Mutating a minibinder against phosphoribosylglycinamide formyltransferase

Our target was phosphoribosylglycinamide formyltransferase from Actinomycetes, possibly just one domain of it.

Target sequence: MPHPIMFDDADPYLVRVRTIALALPDATEVVAHGRPTFRCGKMFGNYGGGVKGSKIRHDQSILVLADDSERPALLDDPRFFLPAYLGPAGWVGLILDDDTDWDEVAELLDTSYRQIAPKRSLAKLDSL

Starting binder sequence: MKKLTKEEEFIEYIKDLAKDFGFTIKELKKNFDNNEEIAFNSLANIYEQEYGELSEEDLEILREAVKEIYKQ

Computed backbone of the complex, before any changes:
Amino acid sequence: MPHPIMFDDADPYLVRVRTIALALPDATEVVAHGRPTFRCGKMFGNYGGGVKGSKIRHDQSILVLADDSERPALLDDPRFFLPAYLGPAGWVGLILDDDTDWDEVAELLDTSYRQIAPKRSLAKLDSL
Amino acid sequence: MKKLTKEEEFIEYIKDLAKDFGFTIKELKKNFDNNEEIAFNSLANIYEQEYGELSEEDLEILREAVKEIYKQ
């Protein structure tokens, strides 16, 4: 069953997310379930996601695996949401807009990447 | 090429969703608290976010697909 495409390649927030995510060592992009995903073997980022327990979705958002100690505080922030499928696995979504702090996005992607990537890729990142 | 029943399409959807996010079926079940009703409600919402509202008939077929997944 084909998945509907839920993103636009010209989306300026997606362009910025791609720039940040694909600069990480050995990172690739794979479209899965109609959304861009960013992987280093395993997925460390997902562009766009739906809110758990509702019909609301944020097509302009970035989903990352959160640090366990920070996750509760992130989810208390209204810019963040609990993703429908990945939320129970420790992921959070950040809604992107014109006020987005792109240094924050880079930190979230870095934190997610460091939890997912194999040791070889982490060594490359630490040598930058 | 074998044409799938609607139930089989939903089963394939659920398995592909798990695979795409790196979950085994066991991990998918645990992701929804090992609870068929939670899984059904969550998977229906996820599907509808992607494809639009399901009919009552298709929702019942999805429920049967979830039951089948939980038998594995």
């Amino acid at each position: 069953m084909p998945h509907p495409i839920m993103f636009d390649d010209a989306d300026p927030y997606l362009v910025r997310v791609r720039t940040i995510a694909l600069a990480l060592p050995d990172a690739t992009e794979v479209v899965a379930h109609g959304r861009p995903t960013f992987r280093c073997g395993k997925m460390f980022g997902n562009y766009g996601g739906g809110v758990k327990g509702s019909k609301i979705r944020h097509d302009q958002s970035i989903l990352v695996l959160a640090d366990d100690s920070e996750r509760p505080a992130l989810l208390d922030d209204p810019r963040f949401f609990l993703p429908a499928y990945l939320g129970p696995a420790g992921w959070v979504g950040l809604i992107l807009d014109d006020d987005t702090d792109w240094d924050e996005v880079a930190e979230l992607l870095d934190t997610s990447y460091r939890q997912i990537a194999p040791k070889r890729s982490l060594a490359k990142l630490d040598s930058l | 090429m074998k044409k799938l029943t609607k139930e089989e399409e939903f089963i394939e959807y659920i398995k592909d969703l798990a695979k795409d996010f790196g979950f085994t079926i066991k991990e998918l079940k645990k992701n929804f608290d090992n609870n068929e009703e939670i899984a059904f409600n969550s998977l229906a919402n996820i599907y509808e976010q992607e494809y639009g509202e399901l009919s009552e008939e298709d929702l019942e077929i999805l429920r049967e697909a979830v039951k089948e997944i939980y038998k594995q």

Every structure and every change in binding that I describe was computed, not measured.

1. We began with E48P, in the binder's third helix, where Glu48 only grazed the target's Lys55. With this mutation, binding was predicted to weaken, so the starting design remained our reference, the best design so far. The mutant could not be placed reliably on the target. Proline cannot donate a backbone hydrogen bond, and it probably disturbed the helix.

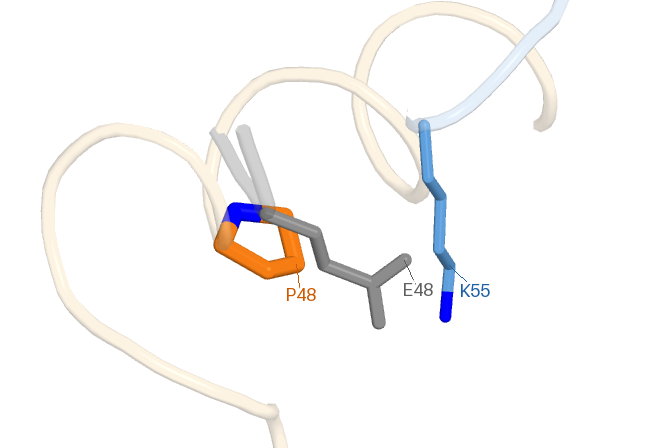
E48P near the target's Lys55, with the old side chain in gray, the new one in orange and target residues in blue. Only one of the repeated predictions is pictured each time, with dashes for its possible hydrogen bonds; the discussion ignores those that don't recur across predictions.

2. F21I replaced a phenylalanine in the first helix that rested on the target's Met43, Tyr85 and Leu86. The prediction was a step back from the reference, with no dependable model of the complex. Isoleucine is hydrophobic too, so I suspect this patch needed the reach and flat face of the ring.

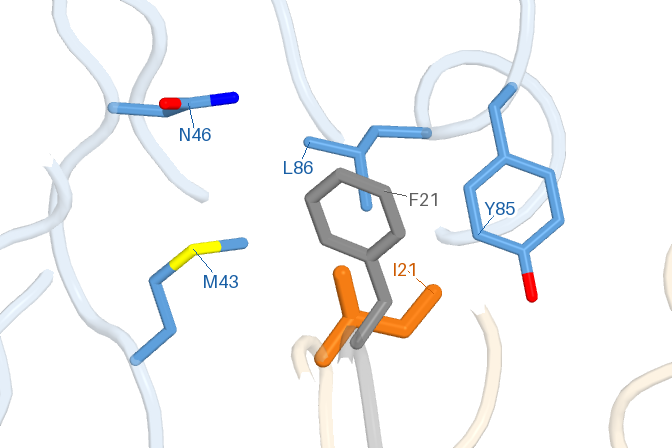
F21I with the target's Met43, Asn46, Tyr85 and Leu86.

3. In the second helix came N31R. Asn31 hydrogen-bonded to the backbone of the target's Tyr85 and lay against its Pro88. The computed effect was strongly unfavorable, and the binding position became uncertain. A long, charged arginine may have been hard to accommodate so close to the target.

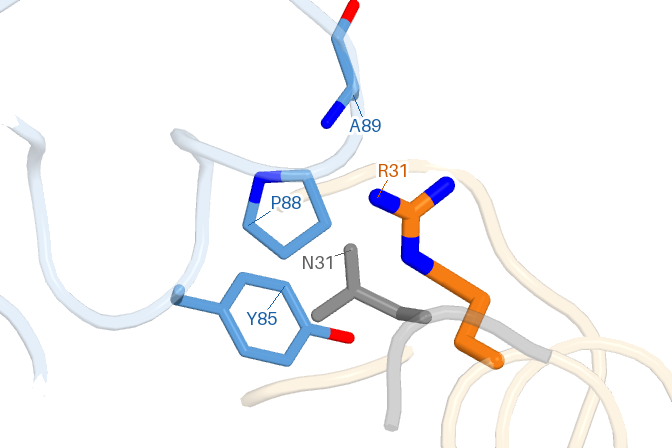
N31R with the target's Tyr85, Pro88 and Ala89.

4. The next mutant combined E9Q and L17I in the first helix with F32Y in the second. Glu9 had no lasting target contact, Leu17 touched the target's His33 and Tyr85, and Phe32 also met Tyr85. When these were introduced, the complex was predicted to be weaker, and its arrangement was unclear. Altered packing around Tyr85 was a plausible cause, but we could not single out one mutation.

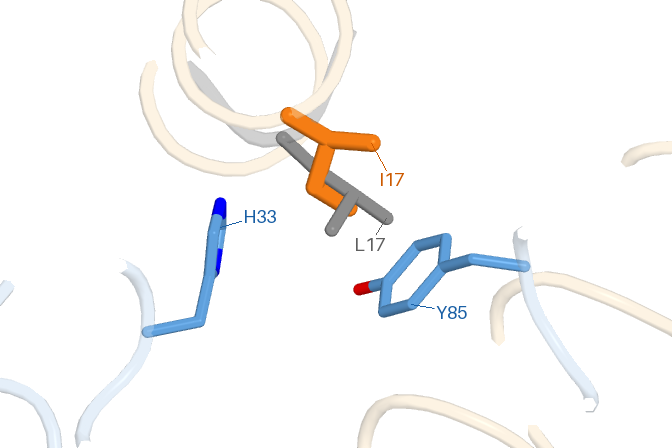
L17I with the target's His33 and Tyr85.

5. D16P changed a first-helix aspartate that just brushed the target's His33. With proline there, binding was expected to weaken greatly, and no trustworthy complex emerged. So marginal a contact hardly explained the loss. More likely, proline distorted the helix carrying the binder's Leu17, Asp20 and Phe21.

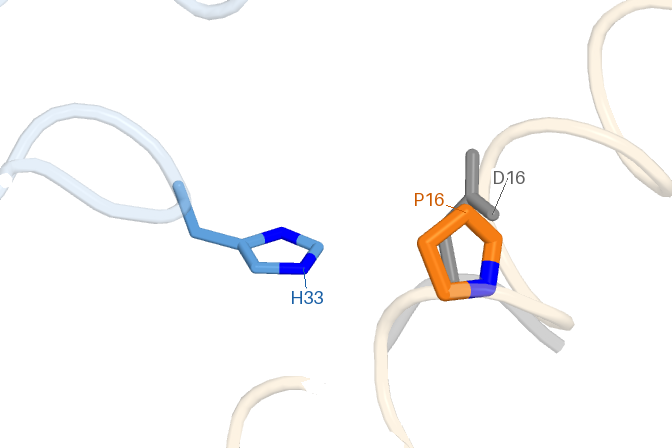
D16P beside the target's His33.

6. Now consider L43N, in the third helix, where Leu43 made no consistent contact with the target. This mutant was a predicted improvement and became the reference. Asn43 lay against the target's Tyr85 and hydrogen-bonded to it, suggesting that a small polar group suited the edge of that ring. Elsewhere, the binder's Glu53 gained a salt bridge to the target's Lys55, Phe23 shifted from the target's Tyr85 to Leu86, and Asn31 let go of Tyr85 and Pro88.

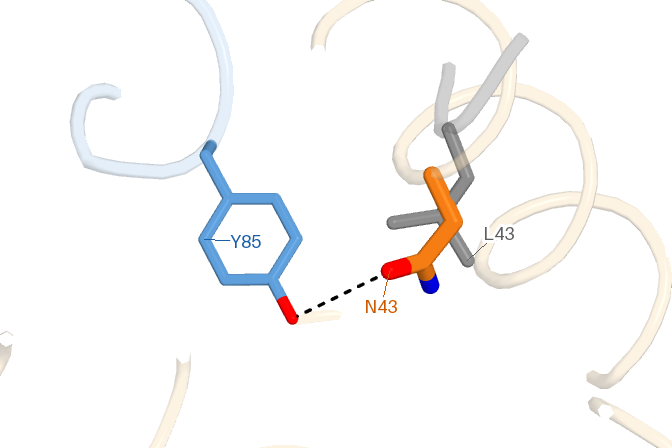
L43N beside the target's Tyr85.

7. Y13F, D16P and L17A all fell in the first helix. Tyr13 touched the target's Met1 and His3, Leu17 touched its His33 and Tyr85, and Asp16 now had no regular partner. The modelled effect was heavily unfavorable, leaving no credible placement. The proline had been damaging alone and might have sufficed, so this said little about the other two mutations.

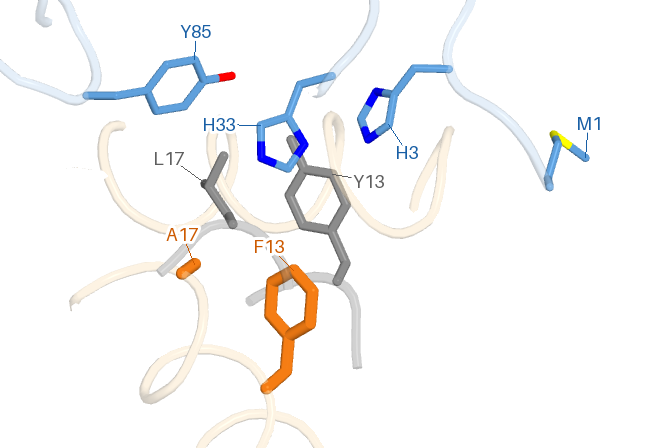
L17A and Y13F with the target's Met1, His3, His33 and Tyr85.

8. Q49G removed a side chain from the third helix. Gln49 lay against the target's Gly50 and Arg57, hydrogen-bonded to the backbone of Val51 and Ser54, and used its own backbone to bond to Arg57. With glycine, the predicted complex was much weaker and its geometry unresolved. The mutation probably cost both the side-chain contacts and some helix stability.

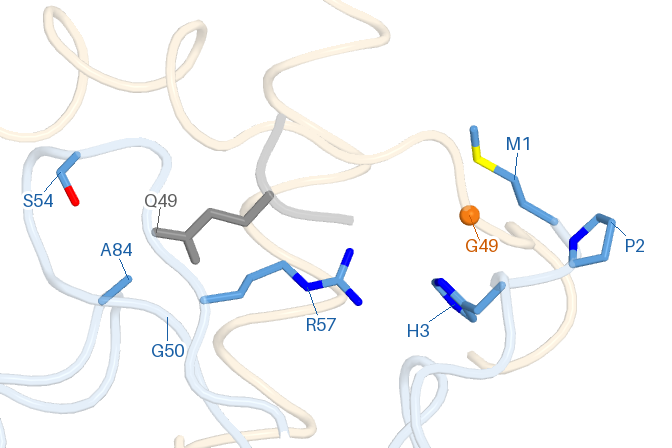
Q49G laid onto the earlier design's pose, with target residues including Gly50, Ser54 and Arg57.

9. One helical turn away was N45Q. Asn45 hydrogen-bonded to the backbone of the target's Gly53 and Ser54. With glutamine, binding was predicted to improve, and we had a new reference. Gln45 kept those bonds, added the backbone of Val51 and touched Lys52 and Ala84. The extra methylene apparently let the amide reach further along this target loop. The binder's Gln49 gave up Gly50, Val51 and Ser54, while its Phe23, Asn31 and Phe32 picked up the target's Tyr85, Ala89 and Pro88, respectively.

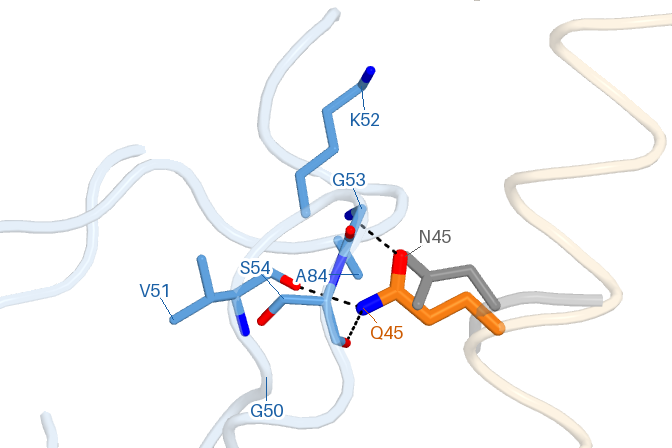
N45Q with the target's Gly50 to Ser54 loop and Ala84.

10. L17F, F21Q and F23Y came together, in the first helix and the following loop. All three original residues touched the target's Tyr85. Leu17 also met its His33, Phe21 its Met43 and Leu86, and Phe23 its Leu86 and Ala89. The prediction fell far below the reference, without a convincing bound structure. Adding bulk and polarity to this hydrophobic cluster probably disrupted it, though the individual contributions could not be separated.

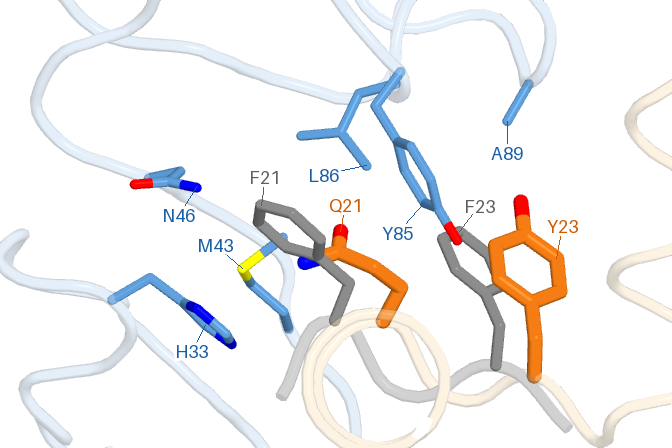
F21Q and F23Y with target residues including Met43, Tyr85, Leu86 and Ala89.

11. I46V shortened a third-helix side chain that sat on the target's Ala84 and Tyr85. The computed effect was sharply unfavorable. Val46 still reached Tyr85 but lost Ala84, and the binder's Gln49 traded a hydrogen bond with the target's Arg35 for contacts with Gly50 and Ser54. I inferred that isoleucine's extra carbon filled a space that mattered.

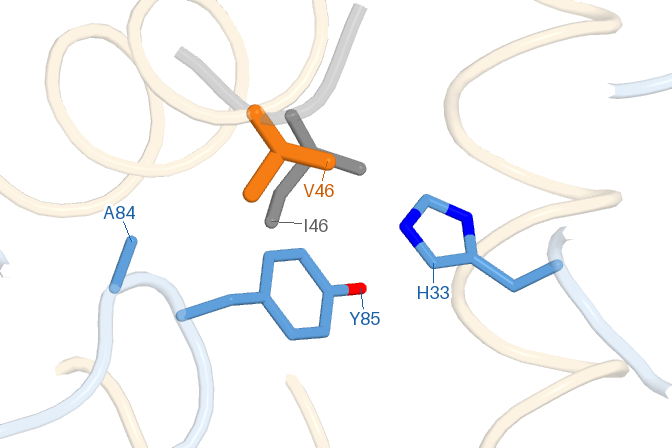
I46V with the target's His33, Ala84 and Tyr85.

12. E50M was also in the third helix, where Glu50 hydrogen-bonded to the target's His3 and lay against His3, Pro4 and His33. With methionine, the modelled complex was essentially no different in strength, and the reference stood. Met50 kept the packing without the hydrogen bond, and the binder's Gln49 lost its bond to the target's Arg35. Packing may have mattered more than charge here.

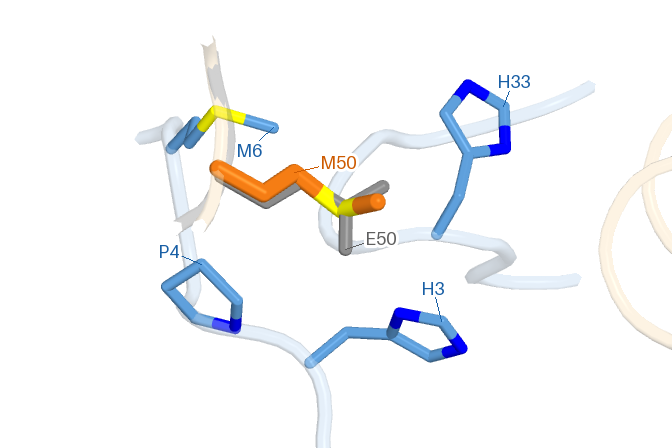
E50M with the target's His3, Pro4, Met6 and His33.

13. Then came K26E in the second helix, with S42A and Q49E in the third. Lys26 had no steady partner, and Ser42 touched the target's Tyr85. Gln49 hydrogen-bonded to the target's Arg35 and met its Arg57 through packing and a backbone bond. With all three mutations, binding was expected to improve, and they entered the reference. Glu49 formed a salt bridge with Arg35 and kept Arg57, Ala42 stayed on Tyr85, and Glu26 remained unengaged. An acid between arginines was an appealing explanation, but no mutant isolated it.

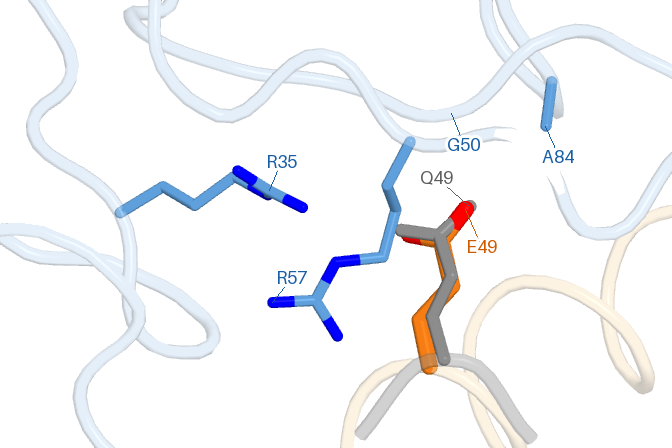
Q49E with the target's Arg35, Gly50, Arg57 and Ala84.

14. E53D shortened an acidic residue in the loop after the third helix, which by then only skimmed the target's Lys55. The prediction was about level with the reference, so Glu53 stayed. Asp53 did form a salt bridge with Lys55, but a pair at the rim may gain little when water competes for both charges.

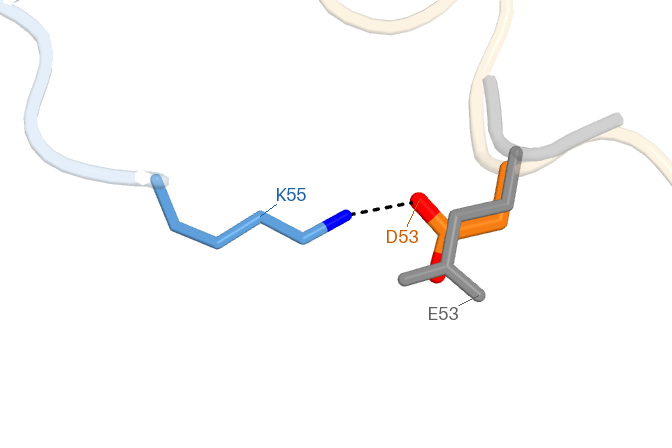
E53D beside the target's Lys55.

15. We returned to the first helix with L17F alone, where Leu17 lay on the target's His33 and Tyr85. The predicted effect was very unfavorable. Phe17 kept both partners, but the binder's Phe21 lost the target's Tyr85 and Leu86 and moved onto His33, which the binder's Tyr13 no longer touched. The larger ring seemed to crowd its neighbors out of place.

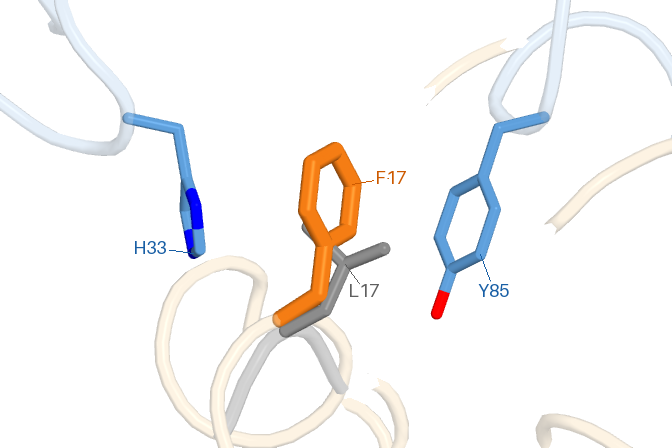
L17F with the target's His33 and Tyr85.

16. L28M changed a second-helix leucine that leaned on the target's Tyr85. With methionine, the complex was computed to be tighter, and this mutant became the reference. Yet Met28 made only glancing contact with Tyr85, so the contacts did not explain the gain. Perhaps its flexible chain let neighboring residues settle more comfortably.

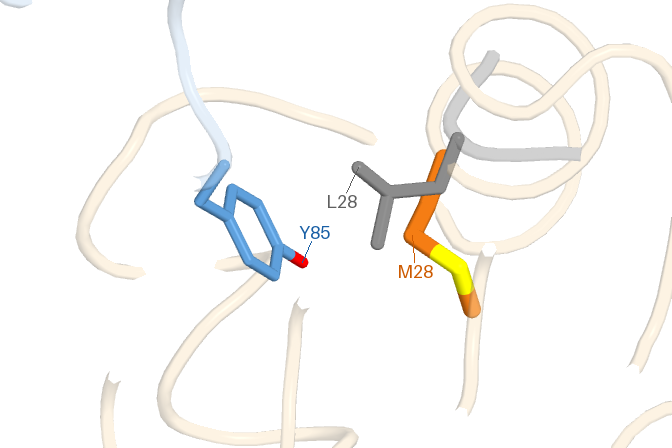
L28M beside the target's Tyr85.

17. F21E put a charge in place of the first-helix ring that rested on the target's Met43, Tyr85 and Leu86. With this mutation, binding was predicted to weaken severely, and Phe21 was retained. Glu21 still touched Tyr85 and Leu86 but lost Met43. A carboxylate was probably costly to bury there and, like isoleucine, no substitute for the ring.

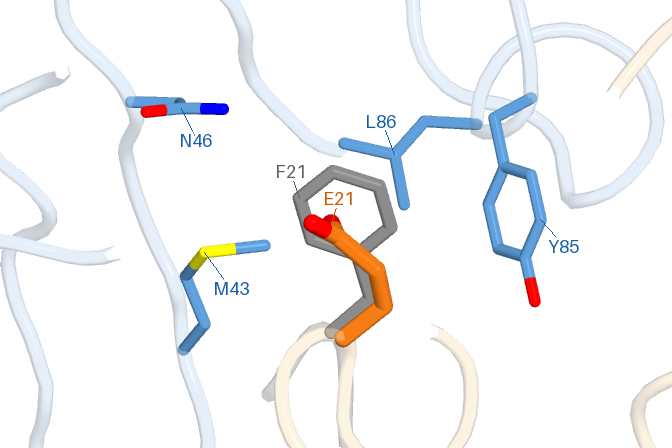
F21E with the target's Met43, Asn46, Tyr85 and Leu86.

The best design was therefore the mutant from trial 16, carrying K26E, L28M, S42A, L43N, N45Q and Q49E. It was predicted to bind far better than the starting design, with a confidently modelled interface.

Final binder sequence: MKKLTKEEEFIEYIKDLAKDFGFTIEEMKKNFDNNEEIAFNANAQIYEEEYGELSEEDLEILREAVKEIYKQ

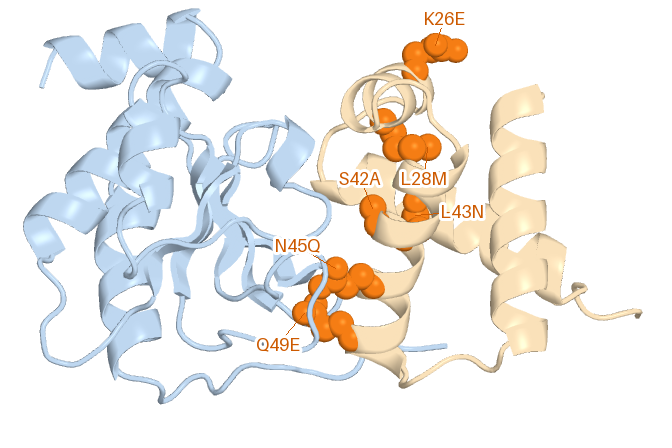
The whole final complex, with the target pale blue, the binder pale orange and side chains that differ from the start as orange spheres.

So what did this target want? Above all, the predictions favored a closely fitted hydrophobic surface around its Tyr85, supplied by the binder's Leu17, Phe21, Phe23, Phe32, Ala42 and Ile46. Single mutations argued for leucine over a ring at 17, phenylalanine at 21 and the full length of isoleucine at 46. Met28 and Asn43 were also favored, although neither held a firm target contact in the final model.

Around that core, the predictions favored polar side chains with the right reach: glutamine at binder position 45 for the backbone of the target's Val51, Gly53 and Ser54 and, less certainly, glutamate at 49 for its Arg35 and Arg57. The binder's Tyr13, Asp20 and Glu50 met the target's His33, and Tyr51 met its N-terminus. Binder positions 50 and 53 tolerated the alternatives tried.

The predictions argued against proline within the contacting helices, glycine at binder position 49, arginine at 31 and a negative charge at 21.